Design review of a minibinder against a Prunus LOB domain-containing protein

The starting design is a helical minibinder of 91 residues that lies against a mostly helical face of its target, a LOB domain-containing protein from Prunus.

Target sequence: MENRDQGAAQNHACASCKQQRRKCDETCEMAPYFPASRYSEFQNAHKIFGVSNIQKIMAMAAPDRRQAAAESILTEGNARKNYPVHGCLGIIRGLNAQIQGLERELHIMKQHLELCKEKEELDGKKNQSKEEDLQHDQSDGLNFPSQILPDLARL

Starting design: MLDLEEIRLLIILQVFAFLGASSDDSDSDDVDPIREMLAEFFDNPEDAEEFYEVLAELRSSPVLSDEDKDSIDSLLDAVSFSFLARRRRRR

Predicted structure:
Amino acid sequence: MENRDQGAAQNHACASCKQQRRKCDETCEMAPYFPASRYSEFQNAHKIFGVSNIQKIMAMAAPDRRQAAAESILTEGNARKNYPVHGCLGIIRGLNAQIQGLERELHIMKQHLELCKEKEELDGKKNQSKEEDLQHDQSDGLNFPSQILPDLARL
Amino acid sequence: MLDLEEIRLLIILQVFAFLGASSDDSDSDDVDPIREMLAEFFDNPEDAEEFYEVLAELRSSPVLSDEDKDSIDSLLDAVSFSFLARRRRRR
């Protein structure tokens, strides 16, 4: 007679209450942080921590940090699927190594760019000096080229 | 650069993963992943000090059982020895 509305309440239980097979009501402190839509992720975290430890972590978090704590719990559980020993630390270690490698490559490219800028600046000054020498073609420099040539030959 | 709250949360999660794993394991090697974390991630004395502050807070917490606190004491002893050895080598 009233079979139609009993199953809906259990299907709407938050991930924590669903895992424990408990009724989830308006007083559930886990519901805002572990929605039913994330049950699969919660199962991963439950495997690592257990529900009791998840509740302890949430209780220790300041009220304004509880959403971050819940997300970190789920993220750690997901990470340990592929990194069972180190979890998120293994992922962070790998990402830090990649970042350091990219930073080294960027530094090298910036050094090459600075050398190219200096070469273009020197080439511009050299061309400018050439133009000044051509304008200096006024014929009056009688003597002193011979004084310079012996010094250049020494190089 | 992680802020202080993110570092504390990361430490808390690693301790609770250790507590969750230690319930039925065959060996006492469960401490080695946490030692590797500290060696890789909290290399300087200020980050190591933050780890000890978090463990002290956990040890005083009414949220944890006496069994959890005993496990934390064992972790503290194992990690403190490793930190002292590492500091001597770095000098």

On binder helix 1, Leu13 and Phe16 cover a patch around target Phe49 and Ile57, while Gln14 hydrogen-bonds to target Arg80. Binder Leu10, Met37 and Phe41 gather around target Leu89. Salt bridges join binder Glu40 to target Arg93 and binder Asp68 to target Lys56. All structures and binding outcomes here are computed, not measured.

Engagement of the target by the F16W, A17M mutant is predicted to wane sharply. In the running best, binder Phe16 lies against target Phe49, Asn53, Lys56, Ile57 and Met60, and neighbouring binder Ala17 grazes target Ile48, Phe49 and Arg80. The mutant cannot be placed reliably. Enlarging both side chains may overfill this space, though neither mutation can be blamed alone.

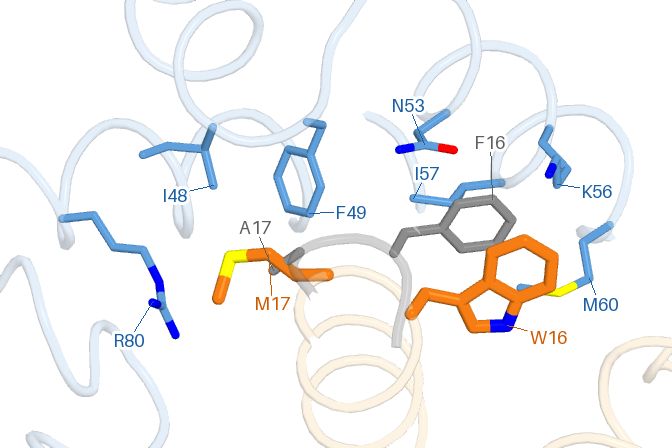
F16W and A17M near target Ile48, Phe49, Ile57, Met60 and Arg80, with old side chains gray, new ones orange and target residues blue. Dashes in these pictures mark polar contacts in a single prediction; the description keeps to bonds found in a majority of the models.

With G20I and L64E, the binder is predicted to hold the target far more loosely. Gly20 on helix 1 originally skims target Ile48, Phe49 and Asn53, and Leu64 in a binder loop brushes target Lys56. No dependable pose emerges. A branched isoleucine may need room that glycine does not, outweighing any attraction between the new glutamate and the lysine.

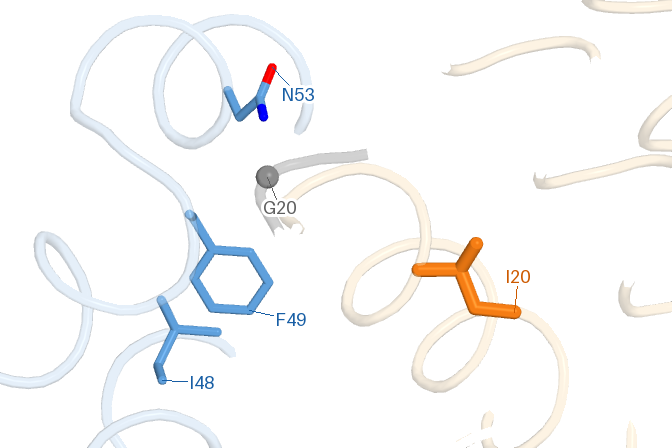
G20I laid onto the earlier design's pose, beside target Ile48, Phe49 and Asn53.

For the F16L, L19F, L64R mutant, computed affinity falls far below the running best. It removes the ring of binder Phe16, enlarges Leu19 on the same helix at the edge of target Asn53, and adds positive charge near target Lys56. Poorer packing and repulsion are both plausible, but the mutant's placement is too uncertain to tell.

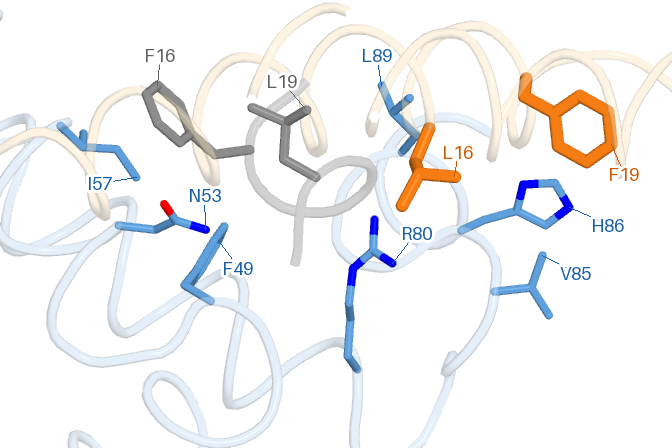
F16L and L19F overlaid on the earlier pose, with target residues including Phe49, Asn53 and Ile57.

Modelled engagement by the F16L, P33I, E36T mutant drops steeply. Besides shrinking binder Phe16, it alters helix 2, where Pro33 rests on target Val85 and Glu36 has no lasting contact. There is no trustworthy new complex to inspect. Leucine may cover the target's hydrophobic patch less fully than a flat ring, although the other mutations could contribute.

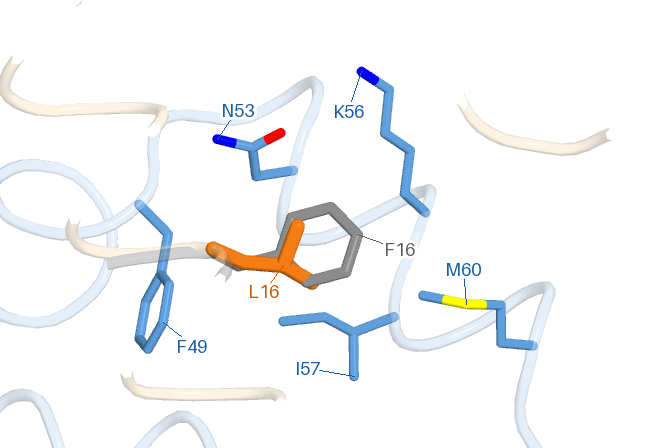
F16L among target Phe49, Asn53, Lys56, Ile57 and Met60.

Carrying L13E and D68F, the binder is expected to bind much more loosely. Binder Leu13 normally nestles against target Phe49, Ile57, Ser72 and Ile73, and Asp68 on helix 4 pairs with target Lys56. The mutant finds no convincing pose, perhaps because it puts a charge in a largely nonpolar site while also giving up a salt bridge.

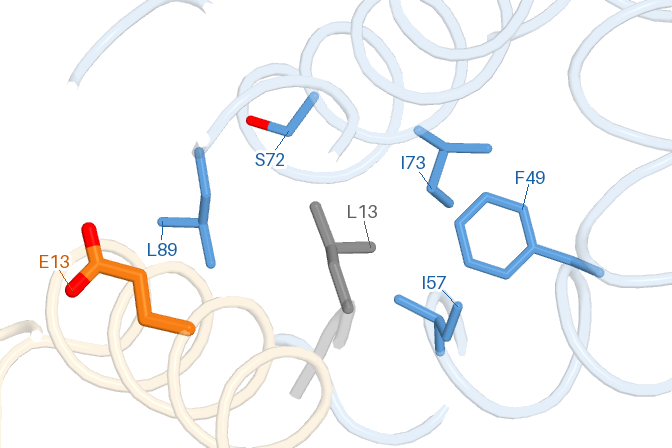
L13E laid onto the earlier pose, near target Phe49, Ile57, Ser72 and Ile73.

The L13F, E36R, D68K mutant has a predicted affinity far below the running best. Its new contacts cannot be read with confidence. Phenylalanine keeps binder position 13 hydrophobic but may be too bulky, and binder Lys68 would face a like charge in target Lys56. Binder Glu36 has no steady contact to lose.

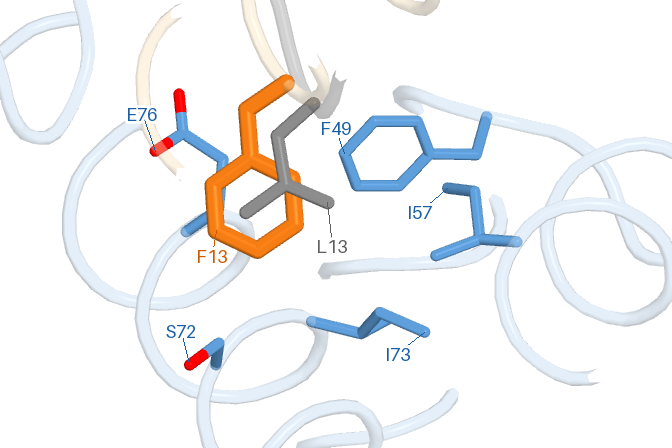
L13F beside target Phe49, Ile57, Ser72, Ile73 and Glu76.

Predicted engagement weakens greatly with L13P, E36D and F41W. Proline removes the packing side chain of binder Leu13 and probably distorts helix 1, since it cannot donate a backbone hydrogen bond. Tryptophan adds bulk on helix 2, where Phe41 meets target Leu89 and Ile92. Without a reliable pose, these explanations remain inferences.

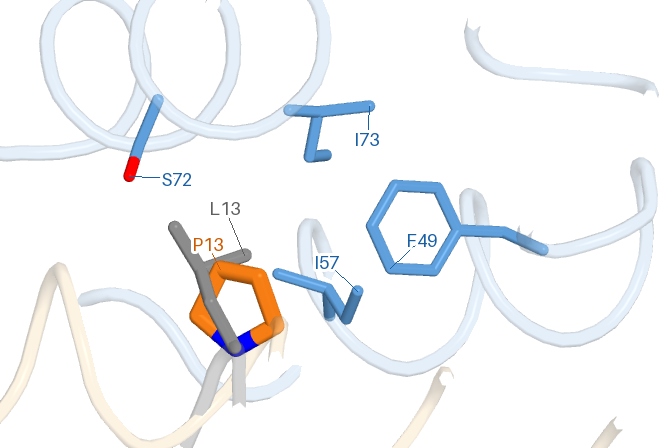
L13P beside target Phe49, Ile57, Ser72 and Ile73.

With L10M and I12A, the binder is predicted to bind about as well as the running best. On helix 1, Met10 keeps the contact with target Leu89 and also reaches Ile92, while binder Ala12 loses a faint touch on target Ile57. Elsewhere, binder Glu5 gains a salt bridge to target Arg65, and binder Ser61 meets target Met60. The added contacts bring no clear benefit, and the mutations are not kept.

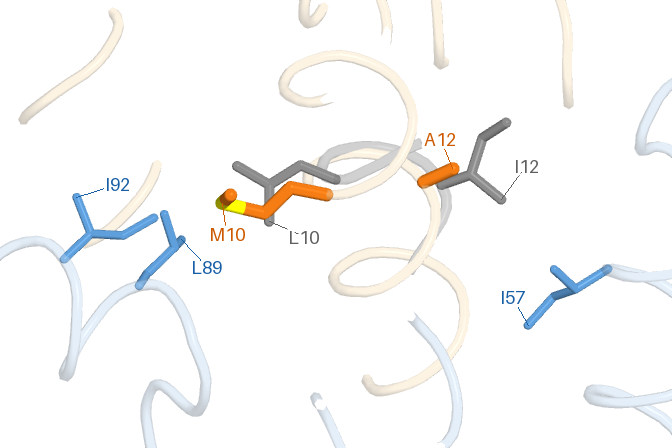
L10M and I12A with target Ile57, Leu89 and Ile92.

For L10E, F41Y and D68Y together, modelled affinity is greatly reduced. Binder Leu10 and Phe41 both originally lean on target Leu89, so a carboxylate and a hydroxyl may be poorly accommodated there. Binder Tyr68 also cannot form the salt bridge to target Lys56. No credible pose is available to separate these effects.

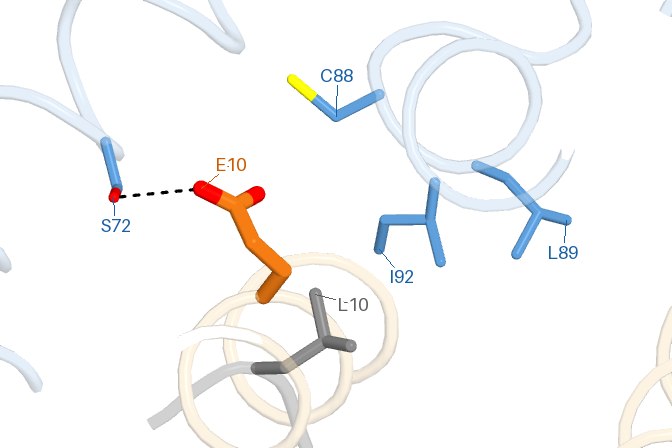
L10E near target Ser72, Cys88, Leu89 and Ile92.

Engagement by the L10M, F16L, F41L mutant is computed to fade markedly. Leucines replace the binder rings that cover the target's Phe49 and Leu89 patches, and the binder's position becomes uncertain. Since L10M is tolerated alongside I12A, the lost aromatic surface is the likelier cause.

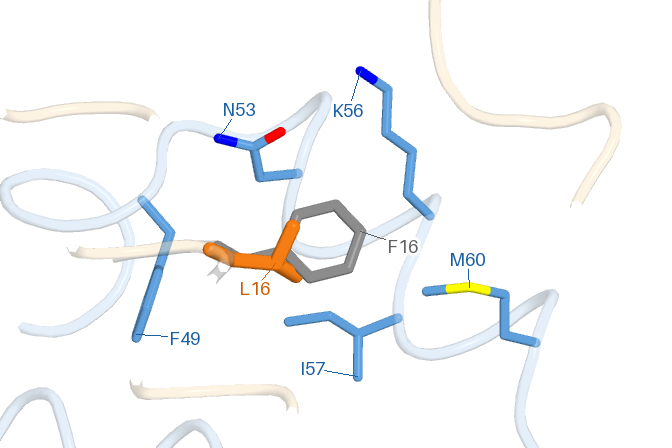
F16L with target Phe49, Asn53, Lys56, Ile57 and Met60.

With Q14D and L64D, the modelled hold on the target is far looser. Binder Gln14 hydrogen-bonds to target Arg80 and lies against Leu89 in the running best, but the mutant has no well-defined placement. Aspartate complements arginine in charge, yet it may be too short for the same geometry. The loop mutation near target Lys56 could also matter.

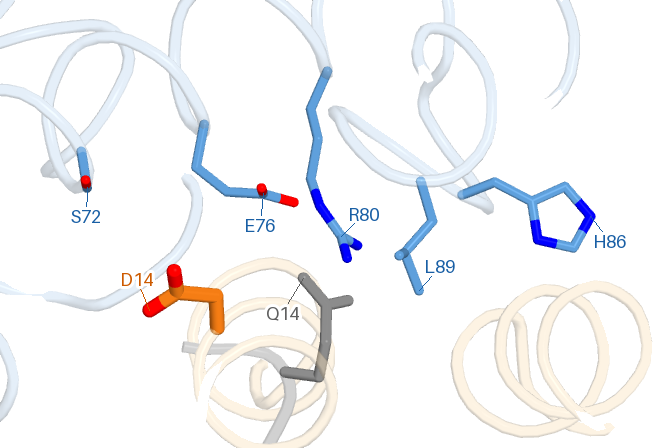
Q14D overlaid on the earlier pose, near target Glu76, Arg80, His86 and Leu89.

For the F42M, D47E mutant, predicted affinity rises above the running best. Binder position 42 on helix 2 has no steady target contact before or after. On helix 3, Glu47 just reaches target Arg93, which Asp47 does not. The longer acid may improve charge attraction, but so light a contact does not fully explain the gain. Both mutations are carried forward.

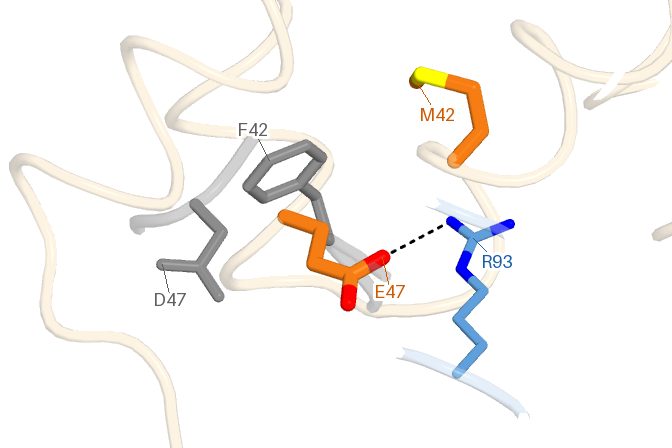
D47E and F42M with target Arg93.

Engagement is predicted to strengthen when D25E, S26T and M37S are added. In a binder loop that position 25 occupies without steady contact as aspartate, Glu25 now rests on target Gly50 and hydrogen-bonds to the backbone of Val51 and Ser52 and to the Ser52 side chain. Binder Thr26 newly skims target residues His46 through Gly50. On helix 2, Met37, which in the running best lies against target Val85 and His86, gives way to a serine that hydrogen-bonds to His86.

The surrounding contacts shift too. Binder Gln14 trades a hydrogen bond to target Glu76 for one to the Val85 backbone, binder Leu13 moves from target Ile57 and Ser72 to Glu76, and binder Leu10 gains target Ile92. The new polar contacts plausibly help, though no single mutation can take the credit. All three join the running best.

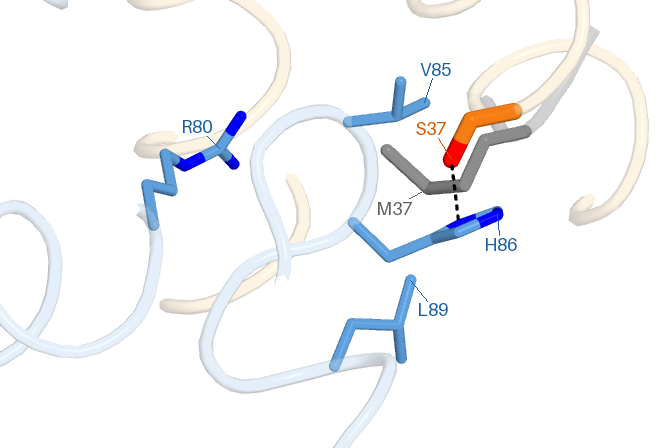
M37S near target Arg80, Val85, His86 and Leu89.

With A17M and V63L, this binder is expected to bind far more loosely. Binder Met17 presses on target Ile48, Phe49, Glu76 and Arg80, a surface alanine hardly reaches. However, binder Gln14 loses its hydrogen bonds to target Arg80 and Val85, and binder Leu13 leaves target Glu76. In the binder loop, Leu63 only grazes target Lys56, Ala59 and Met60, where valine sits snugly. New packing along helix 1 apparently fails to repay these losses.

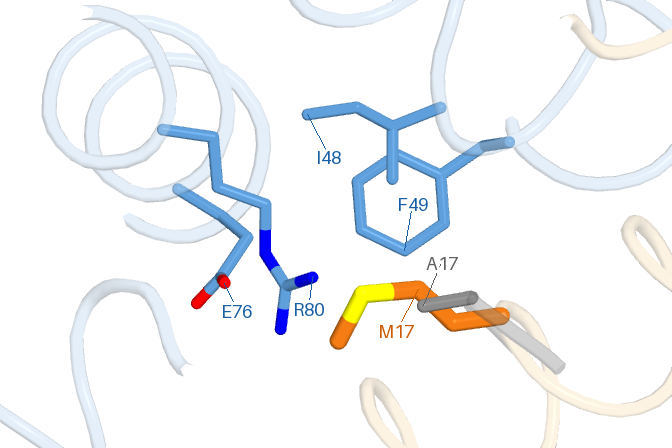
A17M among target Ile48, Phe49, Glu76 and Arg80.

The L2I, A17M, V63L mutant has a computed affinity far below the running best. Near the binder's N-terminus, Ile2 lies on target Ile92 just as leucine does. The same Gln14 hydrogen bonds disappear and position 63 again slackens, so L2I offers no evident rescue of the other mutations.

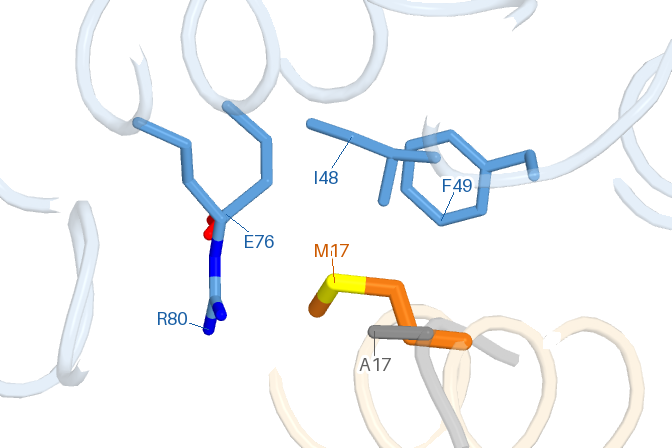
A17M beside target Ile48, Phe49, Glu76 and Arg80.

Predicted engagement by the A17M, F41I mutant wanes. Binder Ile41 loses the contact that phenylalanine makes with target Leu89. Binder Met17 packs as before, and Gln14 again loses its bonds to target Arg80 and Val85, this time with binder Val63 intact. That points to methionine as the source of the disruption, although its share of the decline is not isolated.

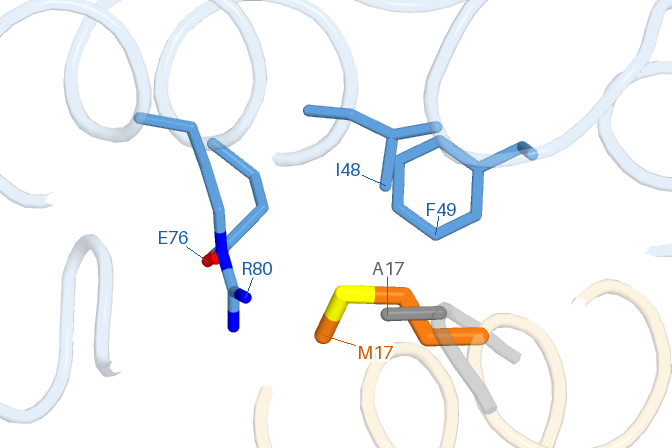
A17M with target Ile48, Phe49, Glu76 and Arg80.

The overall best design carries D25E, S26T, M37S, F42M and D47E. It has a confidently modelled interface and is predicted to bind far better than the starting design.

Final design: MLDLEEIRLLIILQVFAFLGASSDETDSDDVDPIRESLAEFMDNPEEAEEFYEVLAELRSSPVLSDEDKDSIDSLLDAVSFSFLARRRRRR

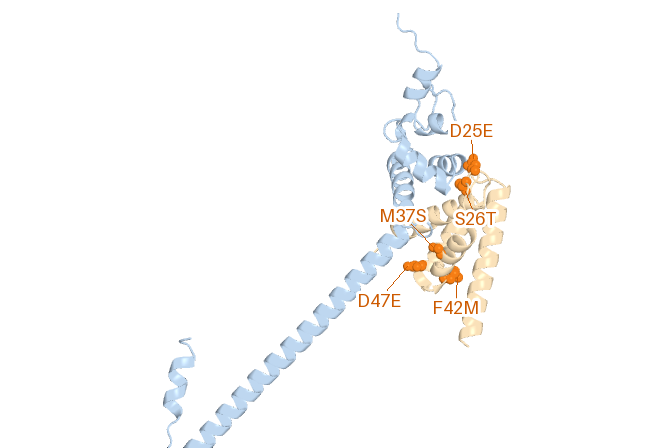
The final complex, with the target pale blue, the binder pale orange and side chains that differ from the start as orange spheres.

Against this target, the predictions favor closely fitted hydrophobic packing supported by polar contacts. The best binder keeps aromatic Phe16 on the target patch of Phe49, Ile57 and Met60, and aromatic Phe41 on target Leu89. It retains Leu13 and a compact Val63, with a nonpolar side chain at position 10 near target Ile92. Binder Gln14 bonds to target Arg80 and the Val85 backbone, binder Glu25 to target Val51 and Ser52, and binder Ser37 to target His86. Acids at binder positions 40 and 47 pair with target Arg93, and another at 68 pairs with target Lys56.

The predictions disfavor combinations that replace binder Leu13, Gln14, Phe16 or Phe41, put a charge at position 10 or 64, remove the acid at 68, or enlarge Ala17 or Gly20. Because every mutant combines mutations, these preferences are inferred rather than established one position at a time. Where extra packing comes at the cost of the Gln14 hydrogen bonds, the predictions favor keeping the bonds.